# Reshaping an antibody interface on a FimD/PapC N-terminal domain

The target, from a Klebsiella pneumoniae FimD/PapC N-terminal domain-containing protein: QGMASVNGPDTPTGEYLVDVIVNGTLIKSGVKIRFSPVNGGQRTEPCLPLSLMQAAQVKSLPDNALQNSCRPLRDWVSRGEWQFDSATLQLRLTLPMSELMHRPRGY

The starting antibody Fv: VH: QVQLVQSGAELKKPGASVKLSCKASGYTFTDYFISWVKQATGQGLEWIGEINPEDGDAYYNEKFKGRATLTADKSTSTAYMELRSLRSEDSAVYFCARLDSSRAFDIWGTGTTVTVSS VL: DIQMTQSPSSLSASVGDRVTITCKASDHLFRPVAWYQQKPGQAPRLLISGASKLQTGVPSRFSGSGTGKDYTLTISSLQPEDFATYYCQQTLMLPRTFGGGTKVEIK

Predicted starting complex, target first:
Amino acid sequence: QGMASVNGPDTPTGEYLVDVIVNGTLIKSGVKIRFSPVNGGQRTEPCLPLSLMQAAQVKSLPDNALQNSCRPLRDWVSRGEWQFDSATLQLRLTLPMSELMHRPRGY
Amino acid sequence: QVQLVQSGAELKKPGASVKLSCKASGYTFTDYFISWVKQATGQGLEWIGEINPEDGDAYYNEKFKGRATLTADKSTSTAYMELRSLRSEDSAVYFCARLDSSRAFDIWGTGTTVTVSS
Amino acid sequence: DIQMTQSPSSLSASVGDRVTITCKASDHLFRPVAWYQQKPGQAPRLLISGASKLQTGVPSRFSGSGTGKDYTLTISSLQPEDFATYYCQQTLMLPRTFGGGTKVEIK
């Protein structure tokens, strides 16, 4: 460690069993997500698998034959945002509605 | 009430395999992961792995080097752990435990003693 | 992997004593810490999750605190049924890891 953070330390690099919430709705529980360093720095980001993007009903996803790797959220949904609460192990994704397949209103 | 009931004691020779069972009752089996934890006599607790009974996905402690296999049978609400190529250091009590939403083990099985001796 | 260093490894105490057991994580946990009690021949029993949330049925003399890397379990007034071994566990990431245990013995 050795660096004082204004808001505390970032999520450590590692594998987490998280619950995934998209736009306020729990879509999948108990998902293994790796947090990896951003550009070799101290900040980390989740690496999201294709299967999770499918569960979130993101439009225009590639063929499942290429689902062996995970990618950062920005590679799946460029205007998407994520927030991870390590105390509750909730990974919260905020995705533009225009990027999703037909979804019901009323969360 | 909520229970995890484990199979009985096992006596094995080195090189053999053992398959332990953990039957859940009193809750919806597919809603919670089941973890397996080893405790050698007079020693601490060591996580072996855990399984999601809903889809069968399992995650393992690398220390068990593919010797452990976790399975779950939804129709009987039973989780299983198979440990292959047994060694004397595998002699231990093996617990199954339910992983709660905070990722703590809120319900533990009764434990199964495995003795590996030549 | 996150290592959990628990201290002391054993202690002797009298009924009525205040007992404090500590657990230090090798990386920041953001409060996902559990504490267990185990008596000889029995399975562990969950006492505390989320660093400080007391489980139903656990007496109020047990309390937990801490954040970041440093966590404590306190028994405010030791009772005869509290002589047992206590374990901490990080609940943040995989692999799941426990402290080495603290045996609390009658003096």

The site comprised target strand residues G14 to D19, G30, K32 and L89, together with loop residues around P9 to T13 and S86 to T88. Numbering runs sequentially along each chain, without an antibody numbering scheme, and antibody residues are marked VH or VL.

All structures and binding outcomes here were computed, and none came from experiment. Each trial was compared with the best design so far, called the incumbent, which was initially the starting Fv.

## The central strand and the light-chain loops

Trial 1 combined VH R103->M, VL F30->N and VL R96->L. VH R103 had hydrogen-bonded to the backbone of target L17, formed a salt bridge with target D19 and packed against target L89. VL F30 had rested on target P9 and S86, while VL R96 grazed target L17. Predicted affinity was far lower, and no reliable binding mode emerged. Methionine cannot supply arginine's polar bonds, but any of the swaps could have contributed.

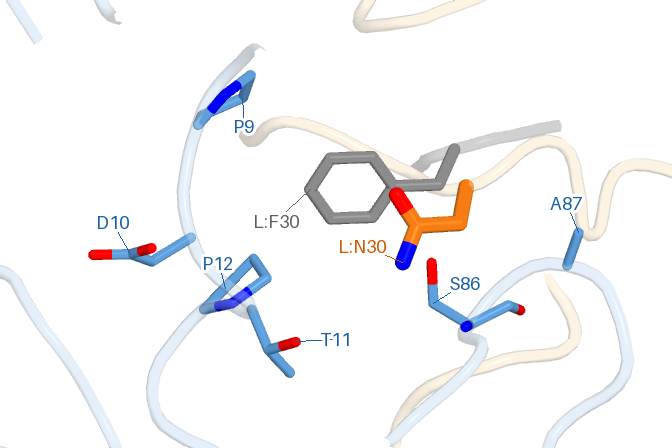
VL F30->N laid onto the earlier pose near target P9 and S86, with the old side chain gray, the new one orange and target residues blue. Only one of the repeated predictions is pictured each time, with dashes for its possible hydrogen bonds; the text goes by what most predictions agree on, which may be fewer bonds.

Trial 2 made the swap VL L94->Y. This CDR-L3 leucine had packed against target K32 and shared a backbone-to-backbone hydrogen bond with target E15. The swap was predicted to impair binding severely, leaving the complex without a dependable pose. A rigid ring may be too bulky where the two backbones come so close.

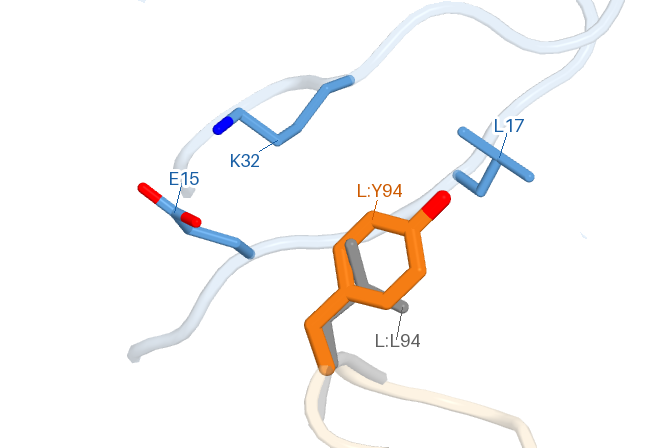
VL L94->Y laid onto the earlier pose, with target E15, L17 and K32.

Trial 3 introduced VL L92->T, replacing a leucine that lay against target Y16. Predicted affinity was higher, and this variant became the incumbent. The threonine only brushed target Y16 and L89, and contacts from VL D27 to target P12 and VL M93 to target G14 disappeared. However, VH D55 and VH D57 gained salt bridges with target K28, and VH Y59 hydrogen-bonded to the backbone of target K32. The smaller side chain may have let the heavy chain settle closer.

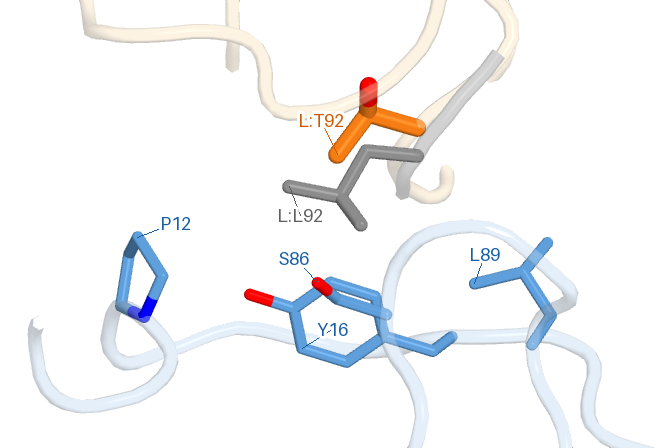
VL L92->T with target P12, Y16, S86 and L89.

Trial 4 tested VL P32->R, at a CDR-L1 position with no lasting target contact. Predicted affinity was about the same, so the incumbent stayed. The arginine hydrogen-bonded to the backbone of target A87 and packed against target A87 and L89, and CDR-L1 picked up contacts with target P9 and P12. Meanwhile the VH D57 salt bridge, the VH Y59 hydrogen bond and a contact between VL F30 and target Y16 were lost. Gains and losses plausibly cancelled.

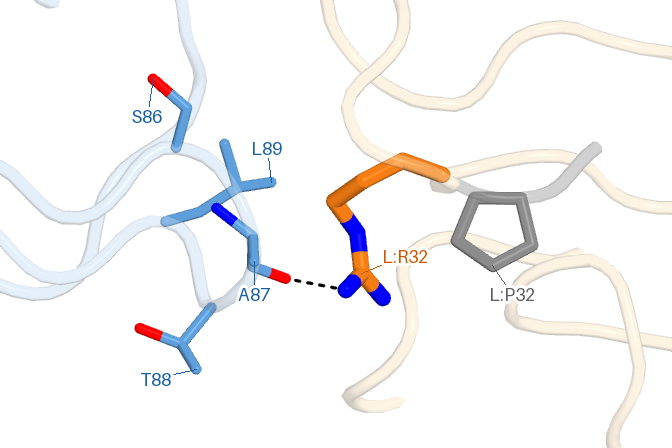
VL P32->R beside target S86, A87, T88 and L89.

## CDR-L3 and its neighbors

Trial 5 tried VL L94->I. In the incumbent, the leucine packed against target E15 and K32 and retained its backbone bond to target E15. The swap was expected to reduce affinity sharply, and the variant could not be placed with confidence. Isoleucine matches leucine in size but branches nearer the backbone, which may have crowded the main-chain pairing.

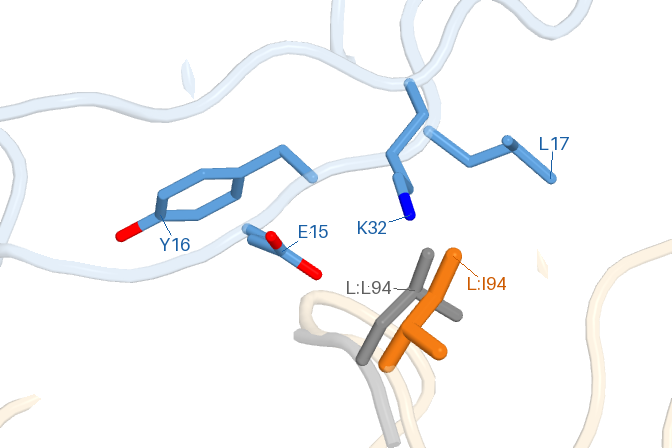
VL L94->I with target E15, Y16, L17 and K32.

Trial 6 brought together VL P32->R, VL L94->I and VL R96->W. The proline had no steady partner, the leucine held target E15 and K32, and the arginine just reached target L17. Predicted affinity fell steeply, with no convincing pose. Since the isoleucine had done as much alone, the trial revealed little about its companions.

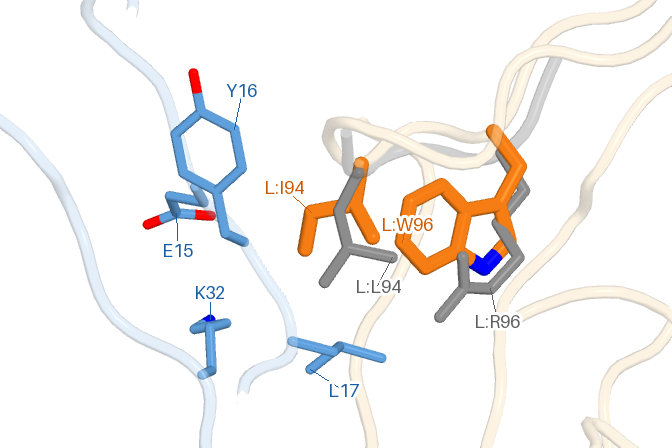
VL L94->I and VL R96->W near target E15, L17 and K32.

Trial 7 combined VH Y59->M, VL L94->I and VL R96->K. The tyrosine had packed against target L17 and K32 and bonded to the latter's backbone, while the two VL residues sat as in the previous trial. Binding was predicted to be greatly impaired, and the pose was uncertain. Methionine lacks tyrosine's ring and hydroxyl, but the isoleucine again masked any separate cost.

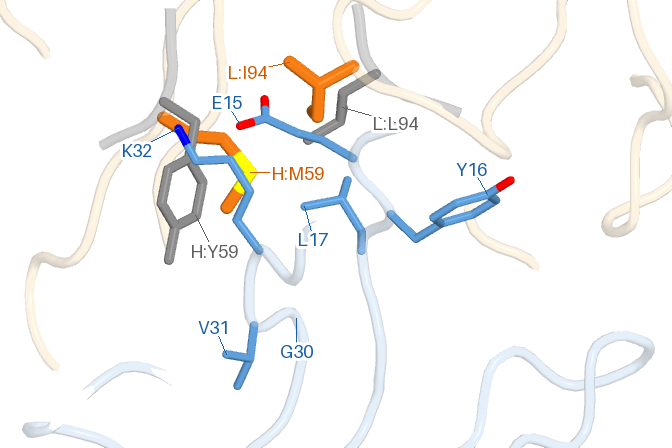
VH Y59->M and VL L94->I with target E15, L17, G30 and K32.

Trial 8 made the swap VL F30->Q, removing a ring that touched target T11, P12, Y16 and S86. Predicted affinity was essentially unchanged, and the incumbent was kept. Glutamine still packed against target P12 and S86, suggesting that this partly polar patch did not require an aromatic partner.

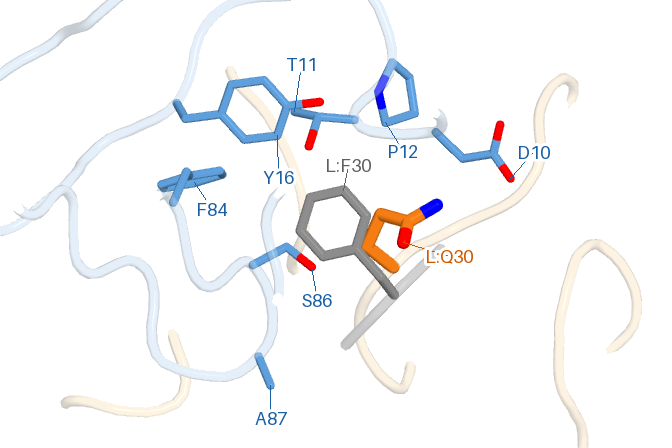
VL F30->Q near target T11, P12, Y16 and S86.

Trial 9 tested VL L94->M, again replacing the leucine that contacted target E15 and K32. Predicted affinity was lower. Methionine preserved those contacts, including the backbone bond, and also reached target L17. Yet the VH D57 salt bridge, the VH Y59 hydrogen bond and the packing of VL F30 on target Y16 were lost. A flexible chain apparently fitted better than tyrosine or isoleucine, though its extra length may have disturbed the surrounding interface.

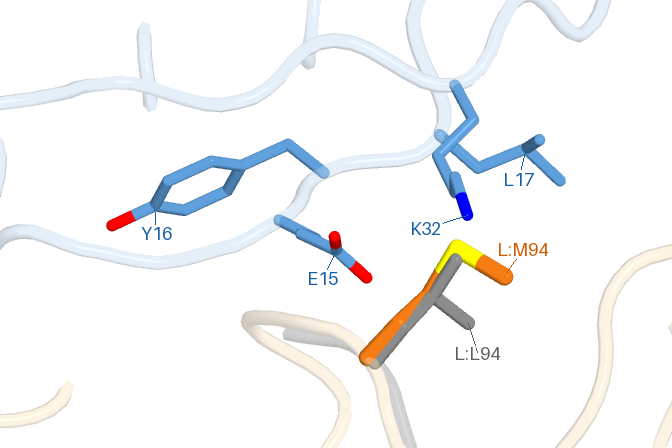
VL L94->M with target E15, Y16, L17 and K32.

## Around target L17 and D19

Trial 10 introduced VH R103->K in CDR-H3, where arginine engaged the backbone of target L17, the carboxylate of target D19 and the side chain of target L89. Predicted affinity was much lower, with no trustworthy pose. Positive charge was apparently insufficient. Arginine's flat guanidinium group can donate hydrogen bonds to separate partners in a geometry that lysine's amine struggles to match.

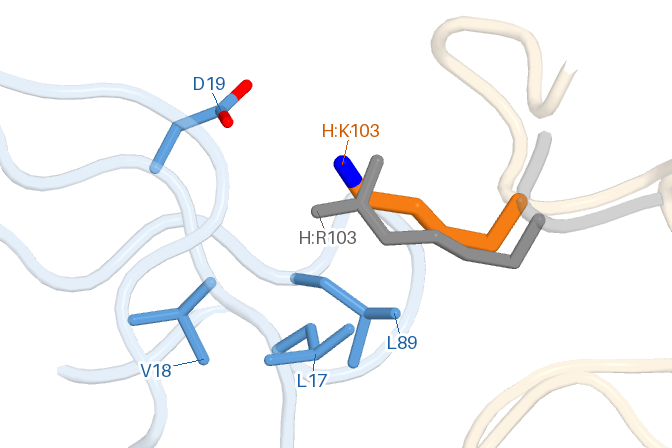
VH R103->K with target L17, V18, D19 and L89.

Trial 11 tried VH R103->G, removing the side chain that reached target L17, D19 and L89. This was expected to reduce affinity drastically, and no well-defined complex resulted. Glycine offers neither a salt bridge nor side-chain packing, and it may also have loosened the loop.

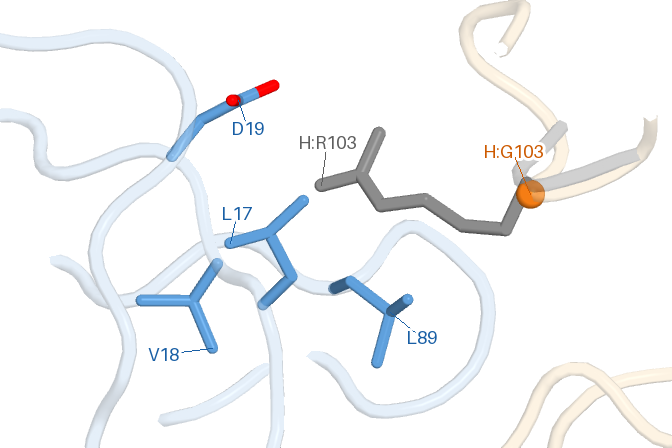
VH R103->G laid onto the earlier pose, with target L17, D19 and L89.

Trial 12 combined VH F33->Y, VH L99->I and VL T92->M. The phenylalanine had packed against target L17 and G30, the leucine had skimmed target L17, and the threonine had lightly touched target Y16 and L89. Predicted affinity was far lower. VH Y33 kept the ring's contacts and added a hydrogen bond to the backbone of target G30, VH I99 made no steady contact, and VL M92 packed against target P12 and Y16. Despite other light-chain gains, both salt bridges to target K28 and the VH Y59 hydrogen bond vanished. Those losses may have mattered, but no single swap could be blamed.

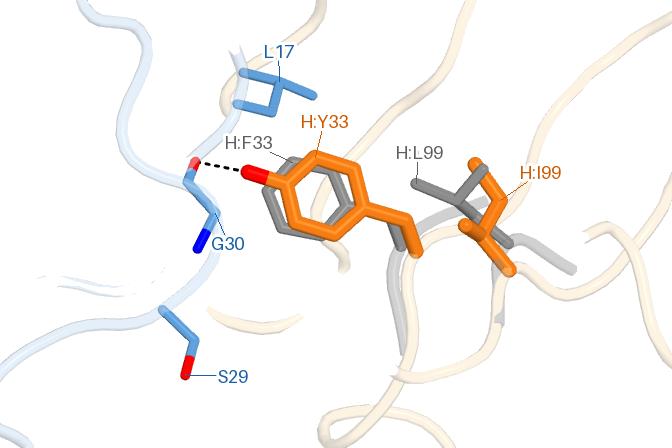
VH F33->Y and VH L99->I near target L17, S29 and G30.

Trial 13 tested VL R96->K alone, at a position only marginally in contact with target L17. It was predicted to impair binding heavily, and confidence in the pose was lost. So faint a contact did not explain the result. The larger, flatter arginine may have supported neighboring antibody loops.

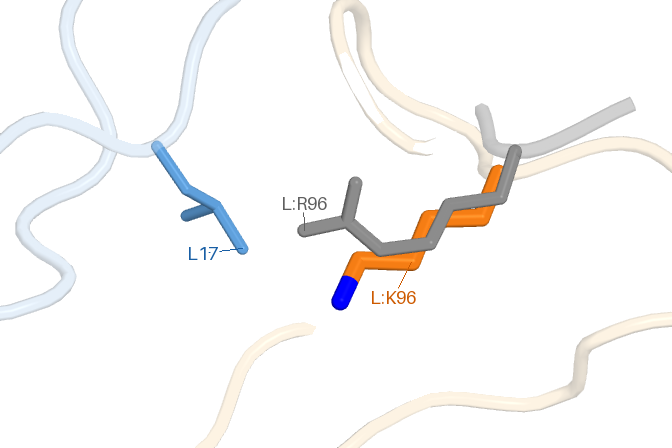
VL R96->K beside target L17.

## The target loops and the adjoining strands

Trial 14 combined VL P32->R, VL T92->L and VL R96->W. The proline had made no stable contact, the threonine had brushed target Y16 and L89, and the arginine had grazed target L17. The swaps were predicted to improve binding, and all three passed into the new incumbent.

The pose shifted. VL R32 bonded to the backbone of target A87 and packed against target A87 and L89, VL L92 lay against target Y16, and VL W96 packed against target L17. VH R103 also gained packing on target L17, while VL D27 and VL H28 met target P12 and P9, respectively. The salt bridges to target K28 and the VH Y59 hydrogen bond were given up. Fuller burial of the hydrophobic target L17 could have helped, although the tryptophan was never tested alone.

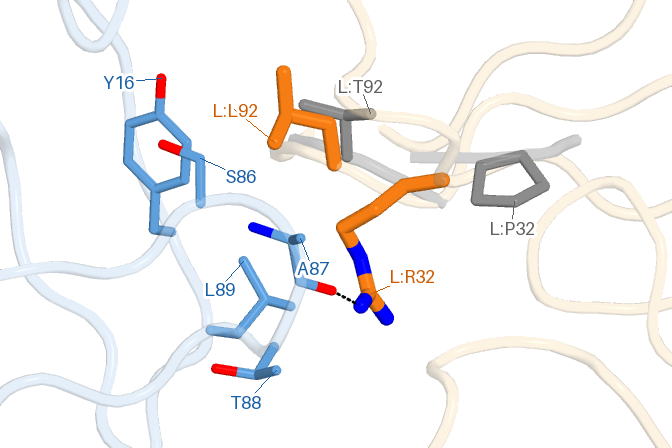
VL P32->R and VL T92->L with target Y16, A87 and L89.

Trial 15 made the swap VL H28->V, replacing a histidine that rested on target P9. Predicted affinity stayed about level, and the swap was not adopted. Valine found no consistent partner, and contacts from VL F30 to target P9 and VL M93 to target P12 also lapsed. This edge of the interface probably contributed little.

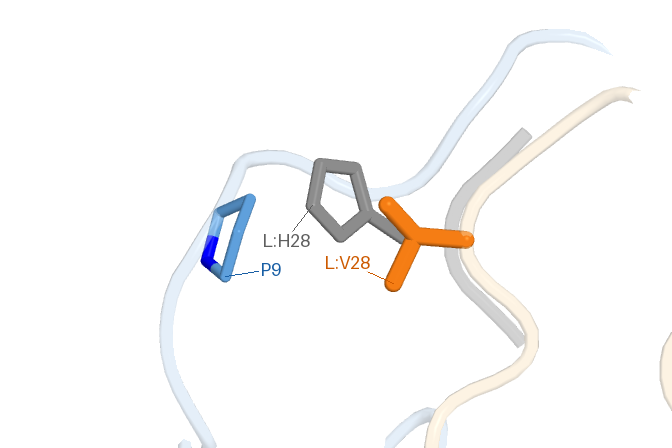
VL H28->V beside target P9.

Trial 16 combined VH Y59->K, VH R103->G and VL F30->W. The tyrosine had touched target L17 and K32, the arginine target L17, D19 and L89, and the phenylalanine target P9, P12, S86 and A87. Predicted affinity dropped sharply, without a credible pose. The glycine had been enough for that in trial 11, although a lysine facing target K32 might also have been repelled.

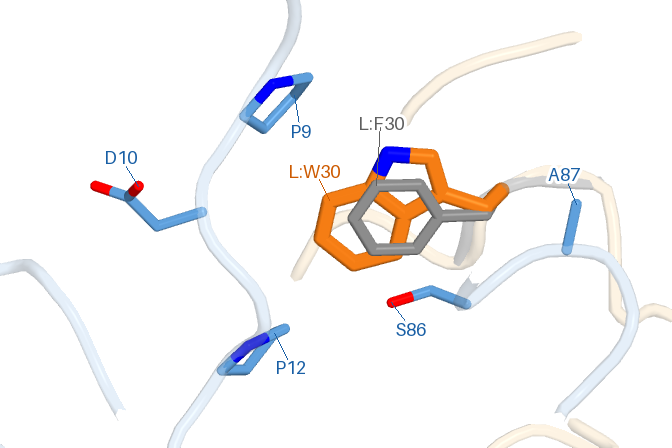
VL F30->W laid onto the earlier pose, with target P9, P12, S86 and A87.

Trial 17 introduced VL D27->N, VL F30->Y and VL W96->Y. The aspartate had packed against target P12, the phenylalanine against target P9, P12, S86 and A87, and the tryptophan against target L17. Together the swaps were expected to reduce affinity. VL Y30 bonded to the backbone of target D10 and kept target S86 and A87, and VL L92 gained a contact with target S86. However, VL N27 and VL Y96 scarcely reached target P12 and L17, respectively, and VL H28 left target P9. Lost packing may have outweighed the new bond.

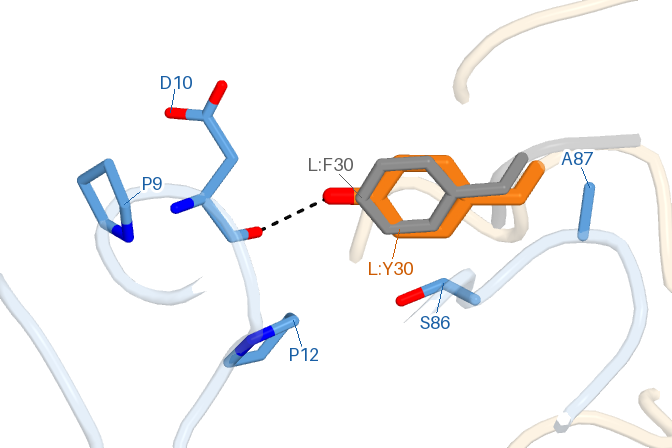
VL F30->Y with target P9, D10, P12, S86 and A87.

Trial 18 combined VH F33->D, VH Y59->D and VL D27->L. Both rings had covered target L17, with VH F33 also touching target G30 and VH Y59 touching target K32. VL D27 had contacted target P12. Predicted affinity was far lower, and no reliable pose remained. Short, charged side chains probably made poor partners for target L17, though the swaps were not separated.

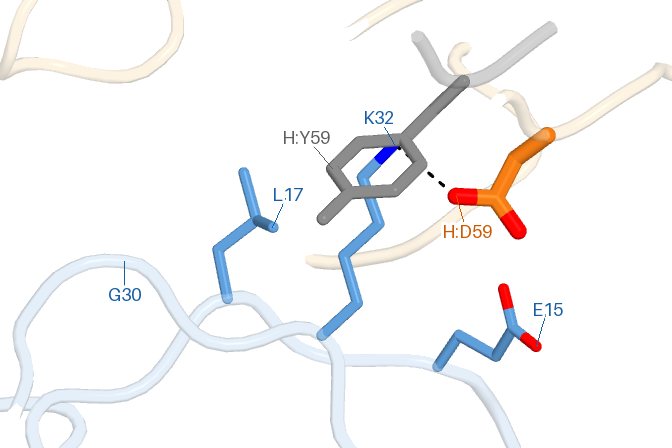
VH Y59->D near target E15, L17, G30 and K32.

## What the target asks of a binder

The best design came from trial 14, with a confidently modelled interface and far higher predicted affinity than the start. Because VL position 92 had returned to leucine, it differed only by VL P32->R and VL R96->W.

The final sequence: VH: QVQLVQSGAELKKPGASVKLSCKASGYTFTDYFISWVKQATGQGLEWIGEINPEDGDAYYNEKFKGRATLTADKSTSTAYMELRSLRSEDSAVYFCARLDSSRAFDIWGTGTTVTVSS VL: DIQMTQSPSSLSASVGDRVTITCKASDHLFRRVAWYQQKPGQAPRLLISGASKLQTGVPSRFSGSGTGKDYTLTISSLQPEDFATYYCQQTLMLPWTFGGGTKVEIK

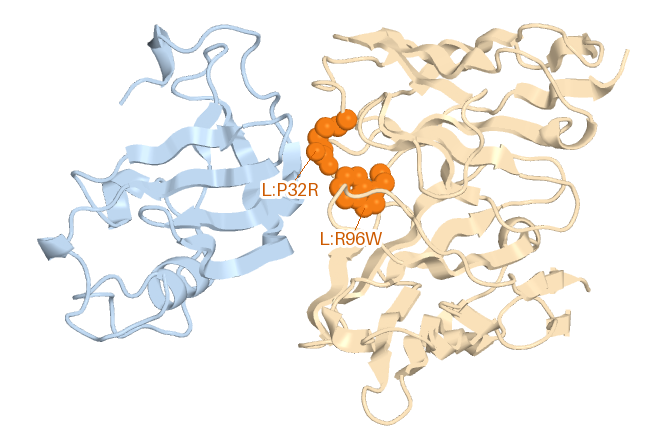
The final complex, with the target pale blue, the antibody pale orange and the side chains that differ from the start as orange spheres.

The predictions favored a binder built around the target's E15 to D19 strand. The clearest preferences were arginine at VH 103, bridging target D19 and the backbone of target L17, and leucine at VL 94, pairing with target E15 and packing on target K32. Aromatic rings at VH 33, VH 59 and VL 96 surrounded target L17, and arginine at VL 32 reached target A87 and L89, though none of these had a benefit shown in isolation. Near target Y16, the preference for threonine or leucine at VL 92 appeared to depend on its neighbors. The loop edge was more forgiving, accepting valine at VL 28 and glutamine at VL 30.

The predictions argued against replacing VH R103 or VL L94, even conservatively, against lysine at VL 96 and, less directly, against acidic side chains beside target L17. They also favored judging the whole interface, since a new hydrogen bond often came with losses elsewhere.